Antibody Fv design against a polymerase nucleotidyl transferase domain protein

The site on this target, a polymerase nucleotidyl transferase domain-containing protein from Ignavibacteria, posed a problem of mixed chemistry. A helix ran from exposed hydrophobic side chains into a stretch of acidic and basic ones, next to a largely nonpolar strand. An antibody had to cover the oily surfaces without burying polar groups that lacked partners.

Target sequence: MIINRVFDEVFRTWSNVAVLRALMDTNTGFSGNEVARTAGMNPRSAFRALTLLEELGIVNRQIGGRDHIFTLNREHYVVNEVLNQLFQKEMEFRNEIIKYLKSILKKRVYSAVIFGSVARKEEKALSDLDICCVVNSQMDVLFVQETLEKKSRELYKKFGVKLAPVYFIKAHFMKKKKTKLINDIVEEGILIAGKHPKGLING

Starting Fv: VH: EVQLQQSGPVLVKPGASVKISCKASGYTFTDFAIHWVRQSNGKSLEWIGRIDTDDGEISYKHNFKDKASLTVDKSSSTAYMELHSLTSEDSAVYYCARGPVIYWGQGTTLTVSS VL: QAVVTQESALTTSPGETVTLTCRSSTGALTYTTNVNWVQEKPDHLFTGLIAGPSIRLPGVPARFSGSLIGDKAALTITGAQTEDEAIYFCALRIDDLRVFGGGTKLTVL

All structures and outcomes were computed rather than measured, with each effect obtained by comparing predicted interfaces. Residues were numbered sequentially along each chain, not by an antibody convention.

In the starting model, heavy-chain F32 and P100 and light-chain I55, L57 and P58 covered the early part of the target helix, around V141, L142 and F143. Light-chain Y31 and T32 lay against the strand. Further along the helix, light-chain R93 and R98 paired with target E149, and light-chain D96 and heavy-chain E57 with target R153. This design was the first running best.

Round 1. Light-chain Y31P was predicted to be neutral, and the running best was unchanged. The tyrosine in CDR-L1 had rested on target V166 and L181, whereas proline reached only L181. The large aromatic ring therefore appeared dispensable, although a stiffer loop may have offset the lost contact.

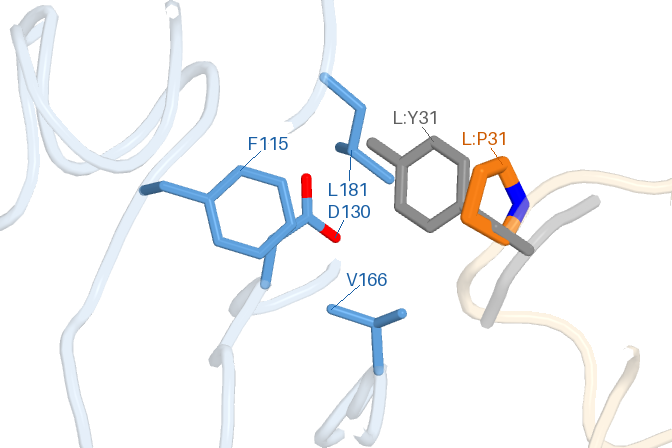
Light-chain Y31P near target F115, D130, V166 and L181, with the old side chain in gray, the new one in orange and target residues in blue. These views use one predicted model apiece and draw its polar contacts as dashes; a bond that most other predictions lack is treated as absent in the text.

Round 2. Heavy-chain F32Q and Y103R, together with light-chain L57V, were strongly disfavored by the calculation and were dropped. Heavy-chain F32 had lain against target L142, F143 and E146, heavy-chain Y103 had grazed M139 and L142, and light-chain L57 had covered L142. The variant could not be placed reliably, so its contacts were unknown. Making the residues around this hydrophobic patch polar, charged or shorter probably removed too much nonpolar cover.

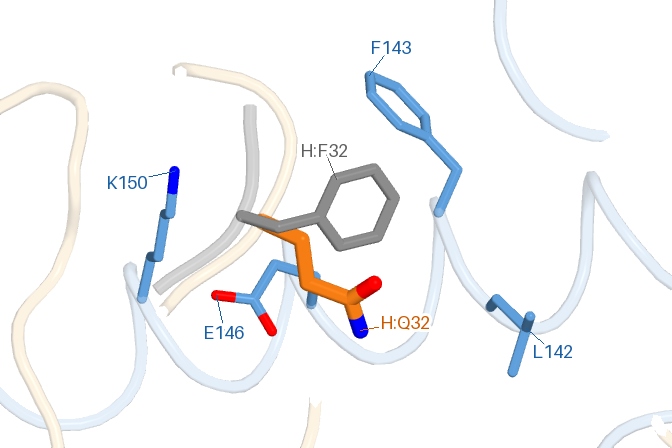
Heavy-chain F32Q, overlaid on the earlier design's pose, with target L142, F143, E146 and K150.

Round 3. With heavy-chain A33S and light-chain Y31P and R93F, the modelled interaction became stronger, and this variant became the running best. The serine kept the backbone hydrogen bond to target E146 and added one through its hydroxyl. In CDR-L3, phenylalanine gave up arginine's salt bridge to target E149 and hydrogen bond to S152, and lay against both residues instead. The proline again touched only target L181. Light-chain N36 also gained a hydrogen bond to target Q145, while heavy-chain backbone bonds to K150 disappeared. Since Y31P alone had been neutral, the gain probably involved one or both of the other mutations.

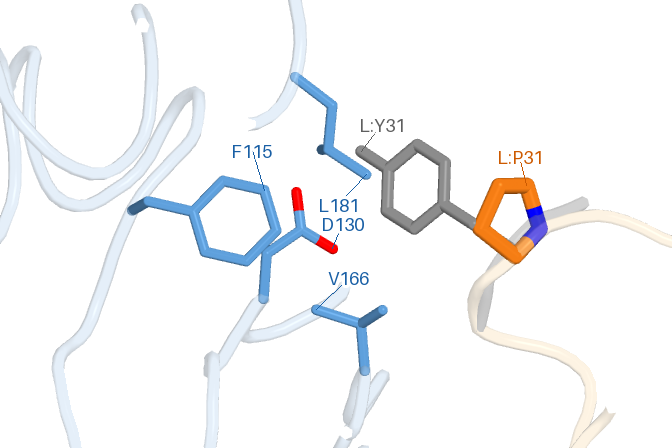
Light-chain Y31P with target F115, D130, V166 and L181.

Round 4. Combining heavy-chain P100L with light-chain I55Q and D96E gave an expected much weaker binder, which was discarded. In the running best, heavy-chain P100 sat on target L142 and Q145, light-chain I55 nestled among Q138, V141, Y167 and I169, and light-chain D96 bonded to S152 and R153. No dependable complex emerged for the variant. A polar amide in the isoleucine's mostly nonpolar niche, or a less constrained CDR-H3, could have been responsible.

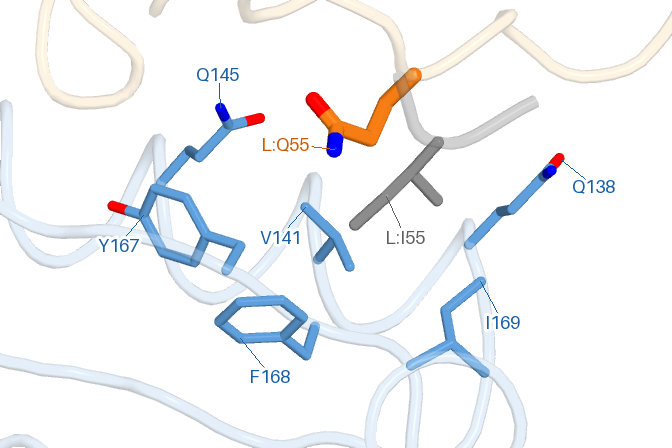
Light-chain I55Q with target Q138, V141, Q145, Y167, F168 and I169.

Round 5. Heavy-chain F32Y with light-chain R56Q and R98Y left the modelled interaction about as strong as before, and none was kept. The tyrosine at heavy-chain 32 stayed on target F143 and E146 but lost L142. Light-chain 56 bonded to target Q138 through its backbone, which glutamine did equally well. At light-chain 98, a hydrogen bond and packing replaced the salt bridge to target E149, suggesting that a neutral donor could serve this carboxylate.

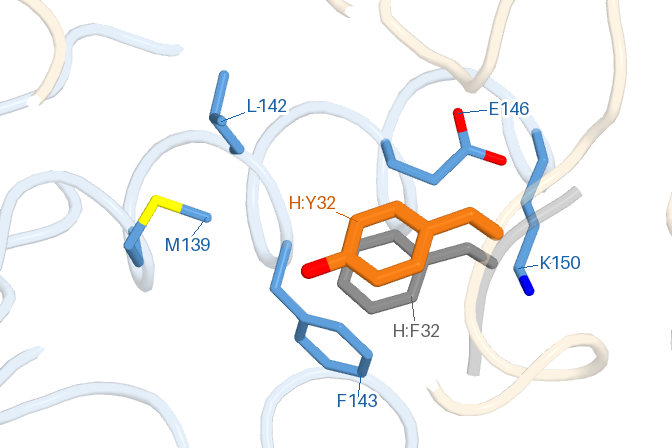
Heavy-chain F32Y with target M139, L142, F143, E146 and K150.

Round 6. Light-chain N34Y alone made the Fv far less likely to bind, by the model, and was rejected. The asparagine had sat against target Y167, where the strand ran beside the helix. With tyrosine, the prediction did not settle on a trustworthy arrangement. The simplest inference was that this position had too little room for a large ring.

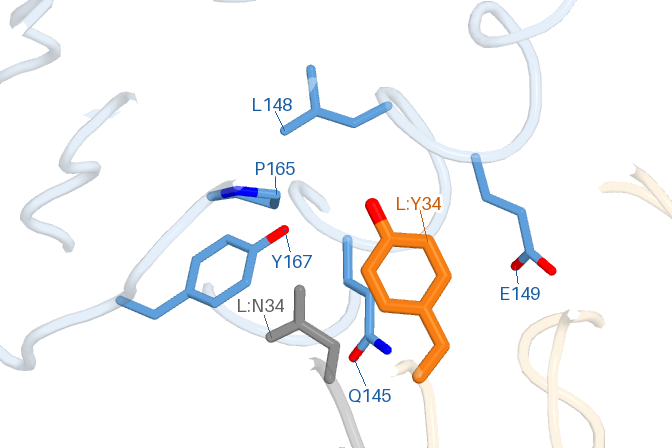
Light-chain N34Y with target Q145, L148, E149, P165 and Y167.

Round 7. Heavy-chain S59D and I102F plus light-chain I55T were predicted to be highly deleterious, so the running best stood. Heavy-chain S59 had only brushed target R153, heavy-chain I102 had rested on L142, and light-chain I55 had occupied its niche by V141 and I169. The variant's placement was too uncertain to yield contacts. Threonine would have offered less nonpolar surface and phenylalanine might have crowded target L142, but the effects could not be separated.

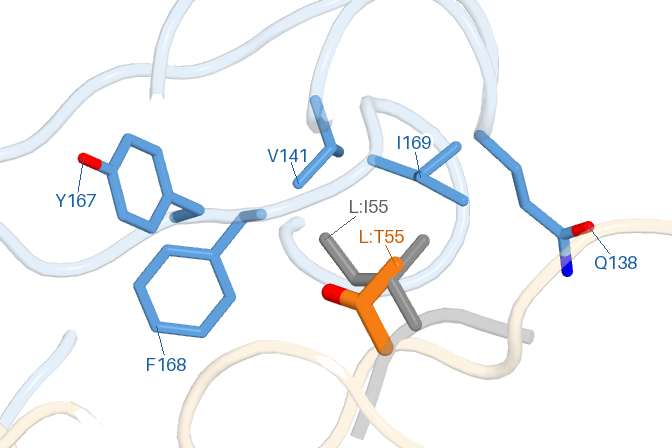
Light-chain I55T with target Q138, V141, Y167, F168 and I169.

Round 8. The calculation favored light-chain D96F, which was carried forward in a new running best. The aspartate had formed a hydrogen bond to target S152 and a salt bridge to R153. Phenylalanine lay against both and extended to target Y156, although light-chain N34 lost its hold on Y167. Exposed salt bridges often contribute little because water competes for both partners. Covering the arginine's flat side chain and the neighboring tyrosine with a ring was apparently worth more.

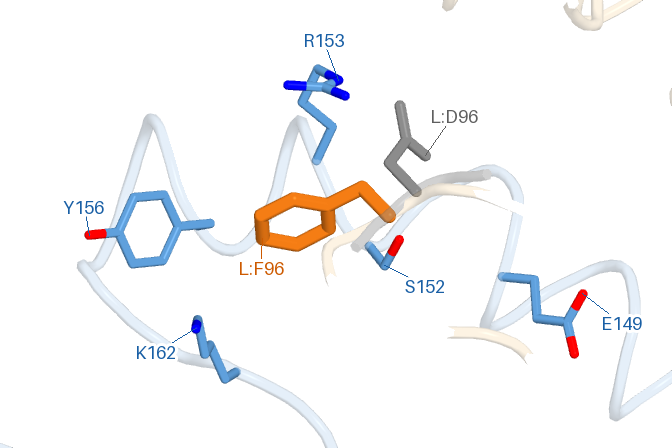
Light-chain D96F with target E149, S152, R153, Y156 and K162.

Round 9. The variant carrying heavy-chain S33P, D52Y and E57L was expected to be a weaker binder and was set aside. Proline, which has neither a backbone NH nor a hydroxyl, replaced the hydrogen bonds to target E146 with simple packing. In CDR-H2, tyrosine traded a salt bridge to target K151 for packing and a backbone hydrogen bond at K150. Leucine also leaned on K150 and removed an acid from the vicinity of target E154. Heavy-chain D54 and D55 now paired with K150, but light-chain N36 lost its bond to Q145. The forfeited bonds to target E146 and Q145 plausibly outweighed the gains.

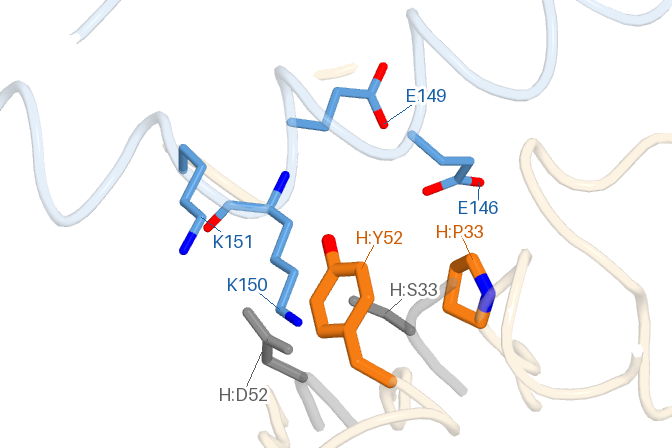
Heavy-chain D52Y and S33P with target E146, E149, K150 and K151.

Round 10. Light-chain L29I, N34T and P53T were together predicted to be beneficial, and all entered the running best. Asparagine 34 had by then only skimmed the target, whereas threonine settled against Q145 and Y167. A compact, branched side chain seemed to fit where tyrosine had not. Light-chain 29 and 53 made no persistent target contact before or after, but may have reshaped their loops. Elsewhere, heavy-chain H35 gained a hydrogen bond to target E146, the light-chain G52 backbone bonded to Q145, and light-chain I55 reached F168. The credit belonged to the set as a whole.

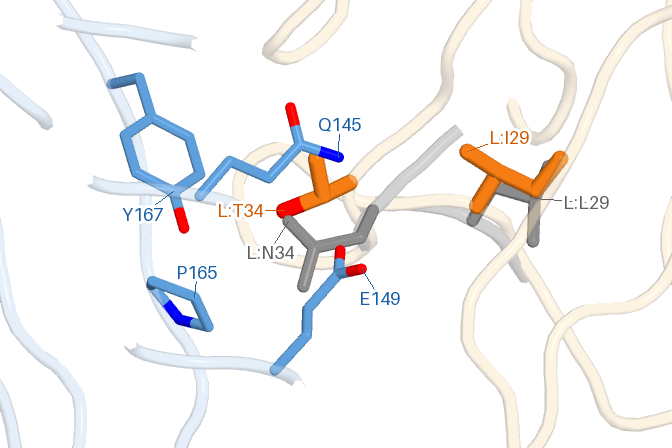
Light-chain N34T and L29I with target Q145, E149, P165 and Y167.

Round 11. The modelled interaction weakened with light-chain A51G, and the alanine was retained. This framework residue had made only glancing contact with target V141, L142 and Q145, and glycine no longer reached L142. The heavy chain regained backbone bonds to target K150, but its F32 lost L142, its Y103 lost M139 and its H35 lost the bond to E146. The methyl group may therefore have helped to position the surrounding loops.

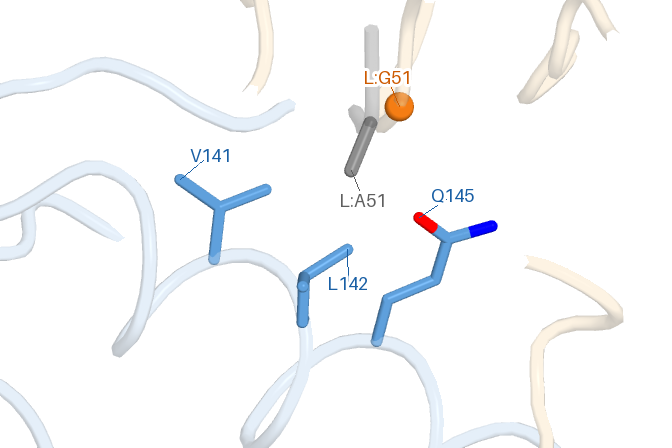
Light-chain A51G with target V141, L142 and Q145.

Round 12. Heavy-chain P100Y with light-chain F96I and R98Y produced a design much less likely to bind, by the model, and it was not pursued. The heavy-chain tyrosine kept target Q145 but lost L142. Isoleucine made only slight contact with target S152 and R153 and missed Y156, while the light-chain tyrosine scarcely reached E149. Heavy-chain H35 also lost target E146, though heavy-chain E57 gained a salt bridge to R153. R98Y had been tolerated in the round 5 combination, so the damage probably arose from the other mutations or the changed context.

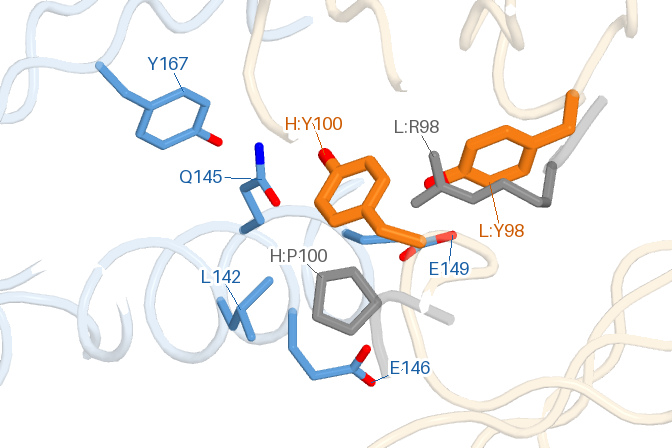
Heavy-chain P100Y and light-chain R98Y with target L142, Q145, E146, E149 and Y167.

Round 13. Heavy-chain D55N was neither favored nor disfavored by the calculation, and the aspartate stayed. Its salt bridge to target K151 vanished, and asparagine found no lasting partner. Heavy-chain E57 also ceased to sit close to the like-charged target E154. Either the salt bridge was worth little or the two changes cancelled.

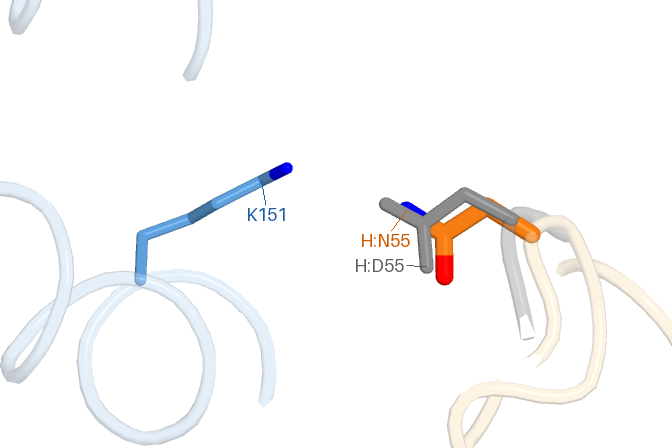
Heavy-chain D55N with target K151.

Round 14. Heavy-chain R98T and G99L with light-chain I55E were predicted to be deleterious and were not adopted. In CDR-H3, threonine lost arginine's marginal contact with target L142, while leucine added packing on M139 and L142. The glutamate hydrogen-bonded to target H172 and the I169 backbone, but abandoned Q138, V141, Y167 and F168. Heavy-chain CDR-H2 also lost contacts with the target lysines. The new bonds probably failed to repay the emptied niche, although I55E was not tested alone.

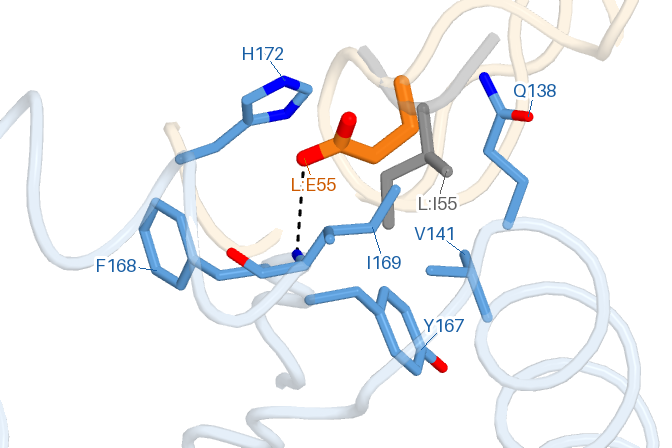
Light-chain I55E with target Q138, V141, Y167, F168, I169 and H172.

Round 15. Heavy-chain D31G and Y103F plus light-chain S54T made no clear difference to predicted binding, leaving the running best in place. Glycine lost the aspartate's salt bridge to target R108 and most of its contact with F143. Phenylalanine kept target L142 but not M139, and threonine lost the serine's faint contact with H172. These lost contacts appeared to matter little.

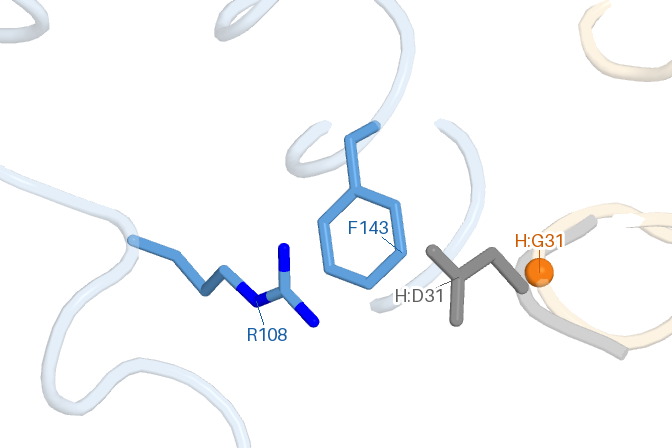
Heavy-chain D31G with target R108 and F143.

The overall best was the round 10 design, which carried heavy-chain A33S and light-chain L29I, Y31P, N34T, P53T, R93F and D96F. Its interface was modelled with confidence, and it was expected to be a much stronger binder than the starting Fv.

Final Fv: VH: EVQLQQSGPVLVKPGASVKISCKASGYTFTDFSIHWVRQSNGKSLEWIGRIDTDDGEISYKHNFKDKASLTVDKSSSTAYMELHSLTSEDSAVYYCARGPVIYWGQGTTLTVSS VL: QAVVTQESALTTSPGETVTLTCRSSTGAITPTTTVNWVQEKPDHLFTGLIAGTSIRLPGVPARFSGSLIGDKAALTITGAQTEDEAIYFCALFIDFLRVFGGGTKLTVL

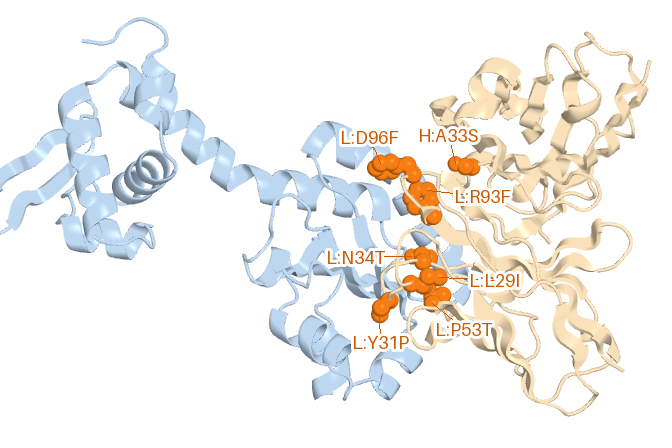
The final complex, with the target in pale blue, the binder in pale orange and side chains that differ from the start as orange spheres.

Overall, the predictions favored nonpolar cover of target L142 and F143 by heavy-chain F32, P100 and I102 and light-chain L57, with light-chain I55 filling the niche by target V141, Y167 and I169. In the middle of the helix they favored hydrogen bonds, from heavy-chain S33 and H35 to target E146 and from light-chain N36 and the G52 backbone to target Q145. Further along, they favored aromatic rings at light-chain 93 and 96 over target E149, S152, R153 and Y156, with light-chain R98 still pairing with E149. The single-mutation evidence supported phenylalanine at light-chain 96, alanine at light-chain 51 and a small residue at light-chain 34, while light-chain 31 and the charge at heavy-chain 55 offered latitude.

The calculation disfavored a bulky ring at light-chain 34 and glycine at light-chain 51. On the less direct evidence of combined mutations, it also argued against polar residues at light-chain 55, larger residues at heavy-chain 100, thinner nonpolar cover of target L142, and loss of the hydrogen-bond donors to target E146.